# Substitutions in a nanobody against a DUF4440 protein

An arginine on one helix of the target met two nanobody side chains at once, pairing with an aspartate and lying against a phenylalanine. The target was a DUF4440 domain-containing protein from Gammaproteobacteria, possibly a single domain of it, and the site spanned two helical stretches and the loop between them. Nobody measured binding here: every structure and outcome came from computational prediction.

Target sequence: MTDLLQHLRTLEAELHHPGVACSGERLAQLLHPQFHEVGRSGRRYDRDTVIAHLAQARGPTALAAQDYVLQALGPDCALLCYQSLHREGDGTQTALRASIWRRTPQGWQLFYHQGTAVPR

Starting nanobody: QVQLVESGGGLVQPGGRLRLSCAASGFTFPIIVMQWYRQSPGTERELVAAIGFADGFTDYGDSVKGRFTISRDNAKTTVYLEMNSLKPEDTATYYCSAVDEGGRYWGRGTQVTVSS

Computed backbone of the complex, before any changes:
């Protein structure tokens, strides 16, 4: 496992454990000023909305996250892809996740995240 | 199995200092963060300090900023809390906590008492 893959996987995992591993001040550090995302539902969320939601959360957002793959897109940009599992009613739903991380003077910051629900 | 073992608590006079240690072992996933919490009787646990394992980011509760310092020994997976300028209101049981992708874990706690 490359050092960068391990590094970005661990930062991504902080965001999966809001209120437990990642404080509100830490969220503001990890999310790029232009951060936005598209959720599994197809809804778009801006940075302020995501920070507010995660600051209220009290535990992991998924049952598991696995199968991480990293692709460098340049010296200061990387695409991190993985699979997450979620409880949905009486079963589980898989989502495919993509995150674009950018290296800035403040460190690596999440620039974009997208979740795509996989049909059962 | 995951284990967190705290040490270094004790009785100290106001203005004194203590150093707490938390030795972590048994993790199968990479550690995300390690934290110190404290709790006095009749209160909820409060976050005292945190250190991120990806980049070494540190964070502190407002009441301890400038007086407490969290650090780690990368080789041994041991986290420290240096507590300076201790006050009677710092009296509490101090708990080490760690989070990995599998969940959150707690130590048994170590007592710190600041009293003349």
């Amino acid at each position: 496992m490359t050092d960068l893959l391990q590094h970005l996987r661990t930062l991504e995992a902080e965001l999966h454990h809001p209120g437990v591993a990642c404080s509100g001040e830490r969220l503001a550090q990890l999310l790029h000023p232009q951060f936005h995302e598209v959720g599994r539902s197809g809804r778009r969320y801006d940075r302020d909305t995501v920070i507010a939601h995660l600051a209220q959360a009290r535990g992991p957002t998924a049952l598991a996250a696995q199968d991480y793959v990293l692709q460098a897109l340049g010296p200061d940009c990387a695409l991190l892809c993985y699979q997450s599992l979620h409880r949905e009613g009486d079963g589980t739903q898989t989502a495919l996740r993509a995150s674009i991380w950018r290296r800035t003077p403040q460190g690596w910051q999440l620039f974009y995240h997208q979740g795509t629900a996989v049909p059962r | 199995q995951v284990q967190l073992v705290e040490s270094g608590g004790g009785l100290v006079q106001p203005g004194g200092r203590l150093r707490l240690s938390c030795a972590a072992s048994g993790f199968t996933f990479p550690i995300i963060v390690m934290q110190w919490y404290r709790q006095s009787p009749g209160t909820e646990r409060e976050l005292v300090a945190a250190i991120g394992f990806a980049d070494g980011f540190t964070d502190y509760g407002d009441s301890v900023k400038g007086r407490f310092t969290i650090s780690r020994d990368n080789a041994k997976t041991t986290v420290y809390l240096e507590m300076n300028s201790l006050k009677p209101e710092d009296t509490a049981t101090y708990y080490c906590s760690a989070v990995d992708e599998g969940g959150r874990y707690w130590g048994r706690g170590t007592q710190v008492t600041v009293s003349s």

Numbering ran sequentially along each chain and followed no antibody scheme. Each mutant was made from, and compared with, the best design so far, called the incumbent. All substitutions were in the binder.

## D55F

D55F on the target: probable impairment, and a large one. Binder D55, in CDR2, had formed a salt bridge with target R26 while sitting near the like charge of target E14. Phenylalanine removed that repulsion but could not form the bridge, and the mutant had no reliable placement on the target. The charge pair was apparently worth more than the repulsion cost. The starting design remained the incumbent.

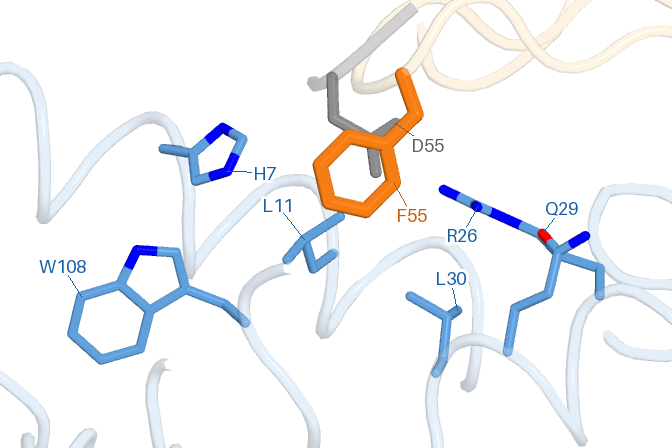
D55F near target H7, L11, R26 and Q29, with the old side chain in gray, the new one in orange and target residues in blue. These views use one predicted model apiece and draw its polar contacts as dashes; the text counts only contacts that most of the models share.

## P30R and A54L

The predicted effect of P30R with A54L, judged against the incumbent, was a large reduction in binding. P30 in CDR1 had rested on target Q6. A54 in CDR2 had fitted against target T10 and L11, with its backbone hydrogen-bonded to target H7. Both replacements were bulkier and may have crowded this helix, but no dependable complex emerged to show which was responsible. Neither was kept.

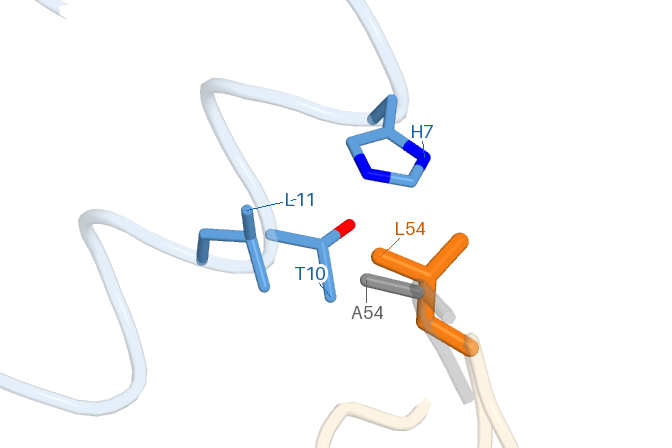
A54L beside target H7, T10 and L11.

## V99I and E101K

With V99I and E101K, the binder's affinity was expected to fall sharply. In CDR3, V99 had lain against target H17 and V20, and E101 had formed a salt bridge with target R9. Lysine replaced that attraction with a like charge, a plausible cause, although isoleucine's extra carbon was not tested separately. The binding geometry became uncertain, and the pair was dropped.

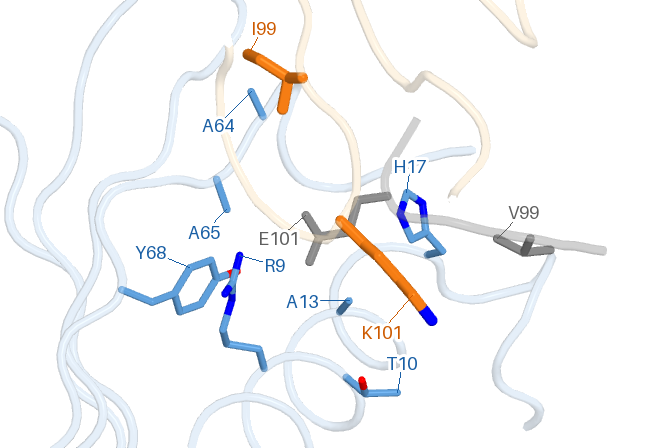
E101K and V99I with target R9, A13, H17 and neighboring residues.

## M34A and D55G

Our calculations indicated that M34A with D55G strongly disfavored complex formation. M34 in CDR1 had made no lasting contact with the target. Glycine at 55 removed the carboxylate that paired with target R26 and loosened the CDR2 backbone, making it the more obvious suspect. The mutant could not be placed with confidence and was discarded.

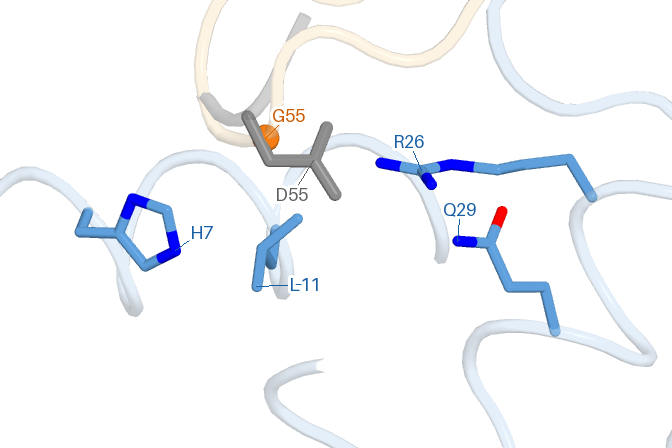
D55G laid onto the earlier design's pose, near target H7, L11, R26 and Q29.

## D55G and V99L

Predicted binding for the D55G, V99L mutant was far weaker than for the incumbent. Again target R26 lost its acidic partner, while leucine lengthened the hydrophobic side chain facing target H17 and V20. No trustworthy complex resulted. Since the previous mutant had also carried D55G, this said little about the leucine. The incumbent stood.

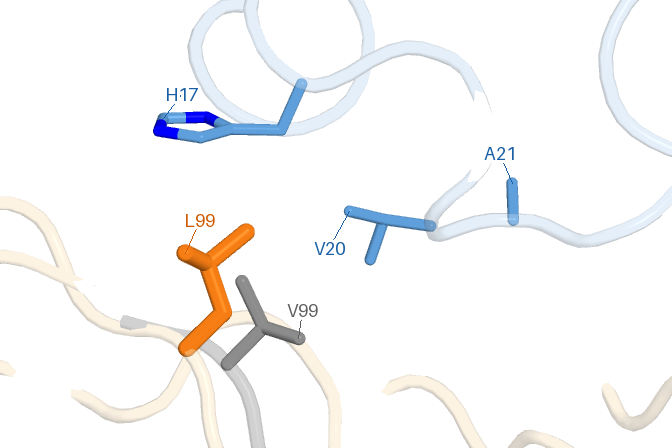
V99L beside target H17, V20 and A21.

## P30A and V99L

P30A with V99L on the target: probable improvement, and a large one. Alanine at 30 only grazed target Q6, where proline had rested against it. Leucine at 99 kept the contact with target H17 and lay against A21 in place of V20. Its longer reach may have suited this hydrophobic loop, or removing proline may have relaxed CDR1; the credit could not be divided. Leucine was evidently tolerated, which pointed to D55G as the earlier problem. This mutant became the incumbent.

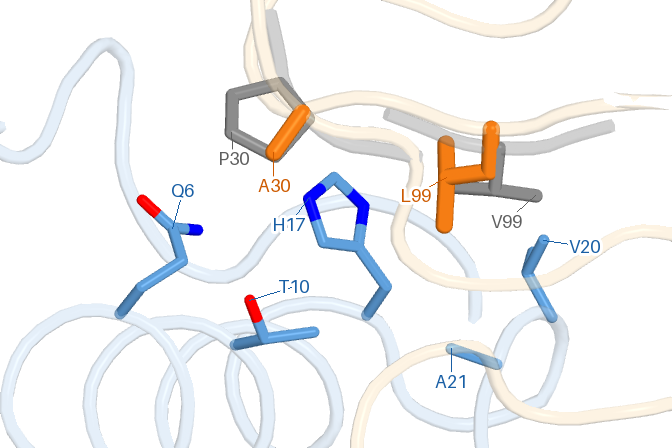
V99L and P30A with target Q6, T10, H17, V20 and A21.

## Q35Y and D55T

Judged against the new incumbent, Q35Y with D55T greatly reduced predicted binding. Q35 in CDR1 had hydrogen-bonded to the backbone of target V20, and tyrosine put a much larger polar group there. Threonine at 55 offered a hydroxyl but no charge for target R26. Without a credible pose, the two effects could not be separated. Both substitutions were set aside.

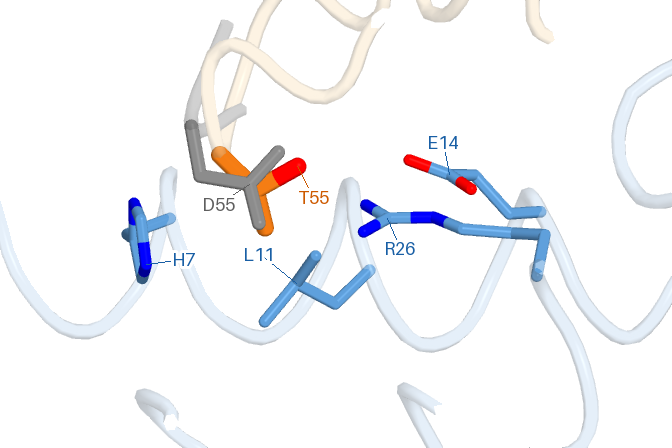
D55T laid onto the earlier design's pose, near target H7, L11, E14 and R26.

## D55S

With D55S alone, affinity was expected to drop steeply. Serine was small and polar, so bulk could hardly explain the lack of a well-defined complex. Together with D55F, this suggested that target R26 needed a negative partner and that a neutral hydrogen-bonding group would not do. D55 stayed.

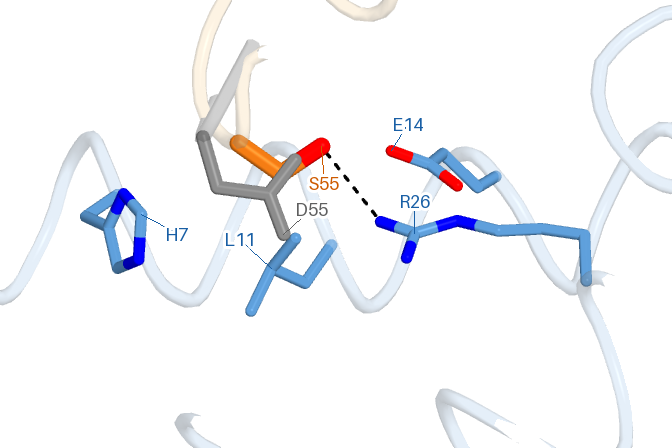
D55S near target H7, L11, E14 and R26.

## F57L

Our calculations indicated that F57L strongly disfavored the complex. The ring of F57, in CDR2, had lain against target R26, whereas leucine only brushed R26 and Q29. Binder A54 gained packing against target H7, which did not make up the difference. A flat aromatic face can cover an arginine and interact favorably with its charge, and a branched aliphatic group probably could not replace it. F57 was retained.

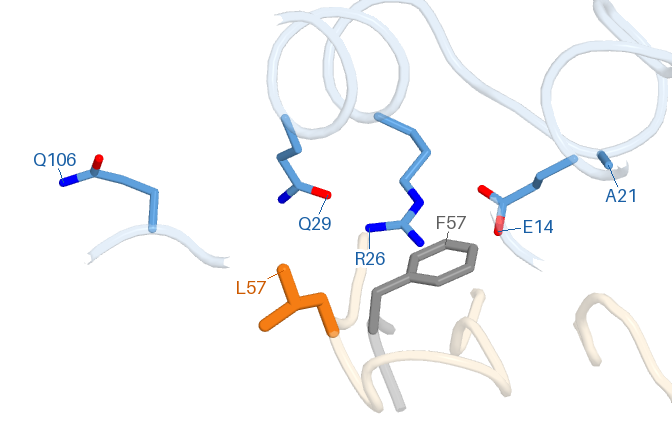
F57L with target E14, A21, R26 and Q29.

## I32V

Modelled binding for the I32V mutant was far below the incumbent's. I32 in CDR1 had pressed against target A13 and E14 on the first helix. Valine was only one carbon shorter, yet the nanobody no longer had a convincing position on the target. That carbon may have completed a close fit, though the contacts alone did not explain so large an effect. Isoleucine stayed.

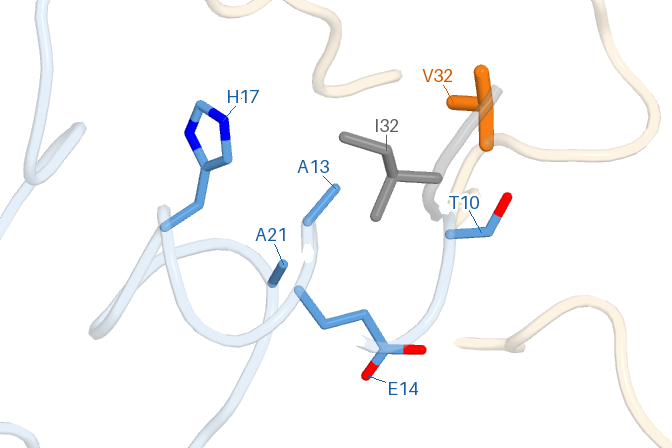
I32V laid onto the earlier design's pose, near target T10, A13, E14, H17 and A21.

## Q35D and D55T

Q35D with D55T on the target: probable severe impairment. Aspartate at 35 was shorter than glutamine and lacked its amide donor, so it may have been a poor partner for the backbone of target V20. Threonine again gave up the salt bridge to target R26, which might by itself have accounted for the unresolved pose. The incumbent was unchanged.

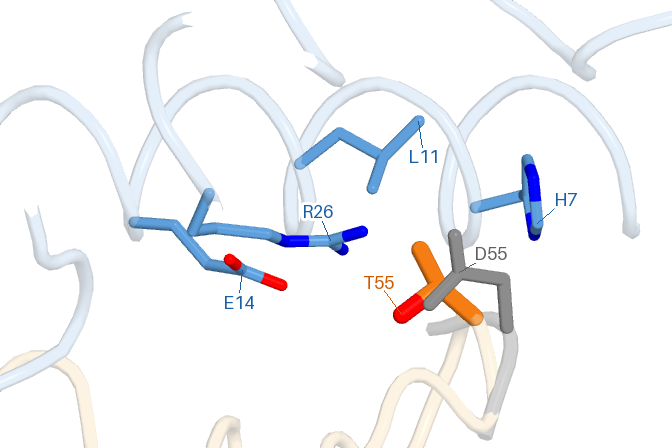
D55T laid onto the earlier design's pose, beside target H7, L11, E14 and R26.

## D100E and E101R

The computed effect of D100E with E101R was a large reduction in binding. In CDR3, D100 had just reached target H17, and glutamate there held no consistent contact. Arginine at 101 lost the salt bridge to target R9 and merely skimmed target A65, on a strand. As with E101K, a positive charge facing R9 was the likely trouble, though again it was not isolated. Neither was carried forward.

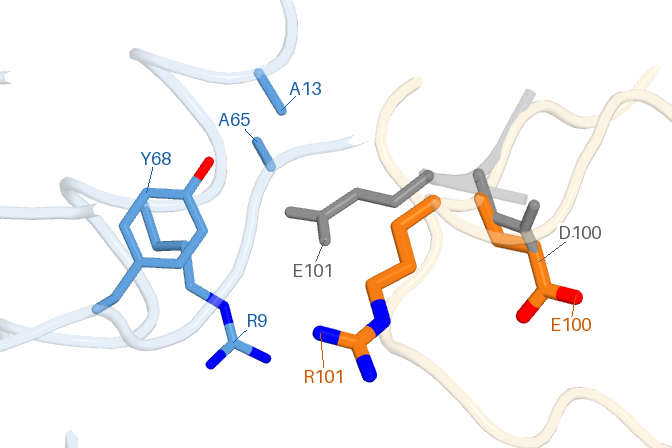
E101R and D100E with target R9, A13, A65 and Y68.

## D55E and L99Y

With D55E and L99Y, affinity was predicted to fall a long way. Glutamate preserved the charge facing target R26 but held it one carbon farther out. Tyrosine put a large ring where leucine had fitted against target H17 and A21. Either could have spoiled the fit, and with no reliable complex, the tolerance for glutamate remained unknown. Both were rejected.

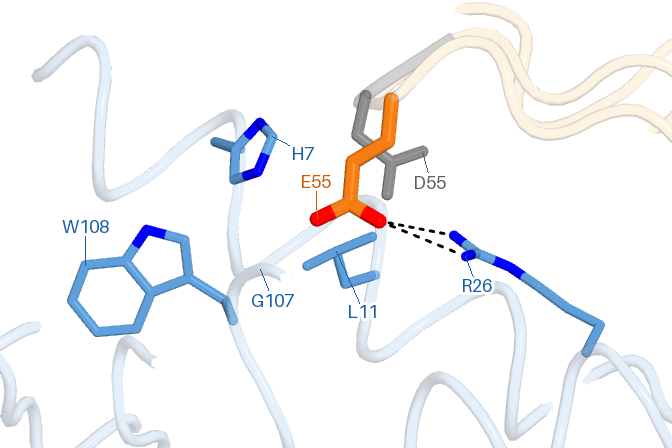
D55E near target H7, L11, R26 and W108.

## G52Y

Our calculations indicated that G52Y favored complex formation. G52 in CDR2 had made no persistent contact. Tyrosine lay against target E14, A21 and R26 and hydrogen-bonded to the backbone of target C22, apparently filling an empty space between the helices and the loop.

The surrounding contacts shifted too. Binder F57 gained packing on target E25, binder K65 formed a salt bridge with E25, and binder L99 reached target V20. Binder V33 lost its contact with target A21, and binder D55 no longer sat close to the like charge of target E14. The mutant became the incumbent.

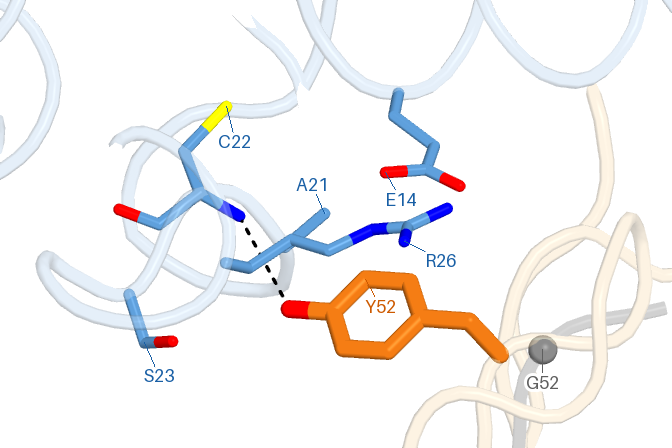
G52Y among target E14, A21, C22, S23 and R26.

## M34A and R104Q

Predicted binding for the M34A, R104Q mutant was stronger than for the incumbent. Alanine at 34, like methionine, stayed clear of the target, and glutamine at 104 in CDR3 rested on target V20 as arginine had. The contacts therefore did not explain the gain. Removing a charge beside a hydrophobic residue may have helped, as might altered packing within the nanobody. Both substitutions were carried forward.

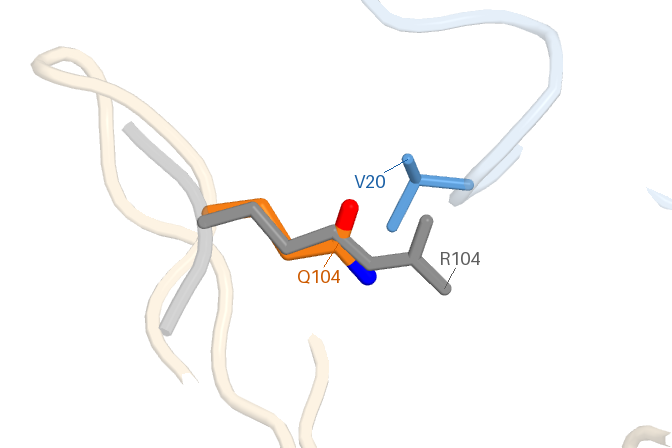
R104Q beside target V20.

## Q35Y and E101D

Q35Y with E101D on the target: probable heavy impairment. Tyrosine at 35 kept the hydrogen bond to the backbone of target V20 and added packing against that residue, but binder Y52 lost its contact with target A21. E101 had both lain against target R9 and formed a salt bridge with it; the shorter aspartate hydrogen-bonded to target H17 instead. This suggested that reach mattered as well as charge, although crowding by Y35 could also have contributed. The pair was not kept.

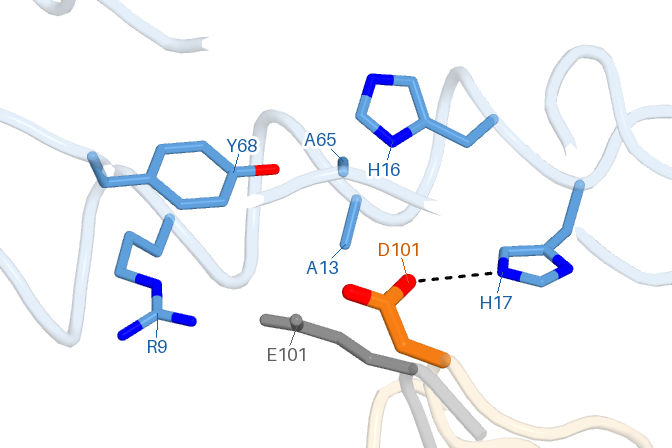
E101D with target R9, A13, H17 and neighboring residues.

## Y52I

Against the incumbent, Y52I brought a large predicted reduction in binding. Isoleucine still touched target E14 and R26, but lost the contact with A21 and the hydrogen bond to the C22 backbone. Binder A54 also came away from target T10, and binder D59 lost its hydrogen bond to target S23. Hydrophobic bulk alone seemed insufficient, and tyrosine's long ring and hydroxyl probably helped seat CDR2 as a whole. Y52 stayed.

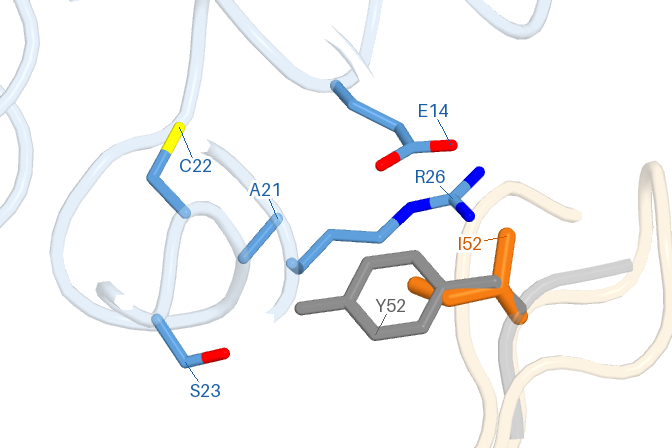
Y52I among target E14, A21, C22, S23 and R26.

## What the target asked of a binder

The best design carried P30A, M34A, G52Y, V99L and R104Q. It was predicted to bind far better than the starting nanobody, with a confidently modelled interface.

Final nanobody: QVQLVESGGGLVQPGGRLRLSCAASGFTFAIIVAQWYRQSPGTERELVAAIYFADGFTDYGDSVKGRFTISRDNAKTTVYLEMNSLKPEDTATYYCSALDEGGQYWGRGTQVTVSS

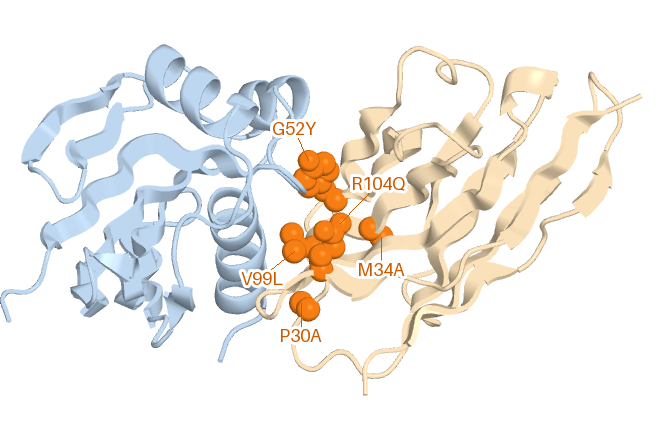
The final complex, with the target in pale blue, the binder in pale orange and side chains that differ from the start as orange spheres.

The predictions favored surrounding target R26 with an aspartate at binder 55, an aromatic ring at 57 and a tyrosine at 52 that also reached the backbone of target C22. Single substitutions supported each of these choices, as well as isoleucine at 32 against target A13 and E14.

Combined substitutions gave less direct support for a small residue at 54 against target T10 and L11, glutamate at 101 reaching target R9, and glutamine at 35 bonding to the backbone of target V20. Leucine at 99 and glutamine at 104 covered the target loop around H17 and V20. Binder D59 hydrogen-bonded to target S23 despite the nearby negative E25, but was never varied.

The predictions argued against neutralizing position 55, trading the rings at 52 or 57 for aliphatic side chains, and shortening I32. More tentatively, they disfavored a positive or shorter residue at 101 and large side chains at 54 or 99.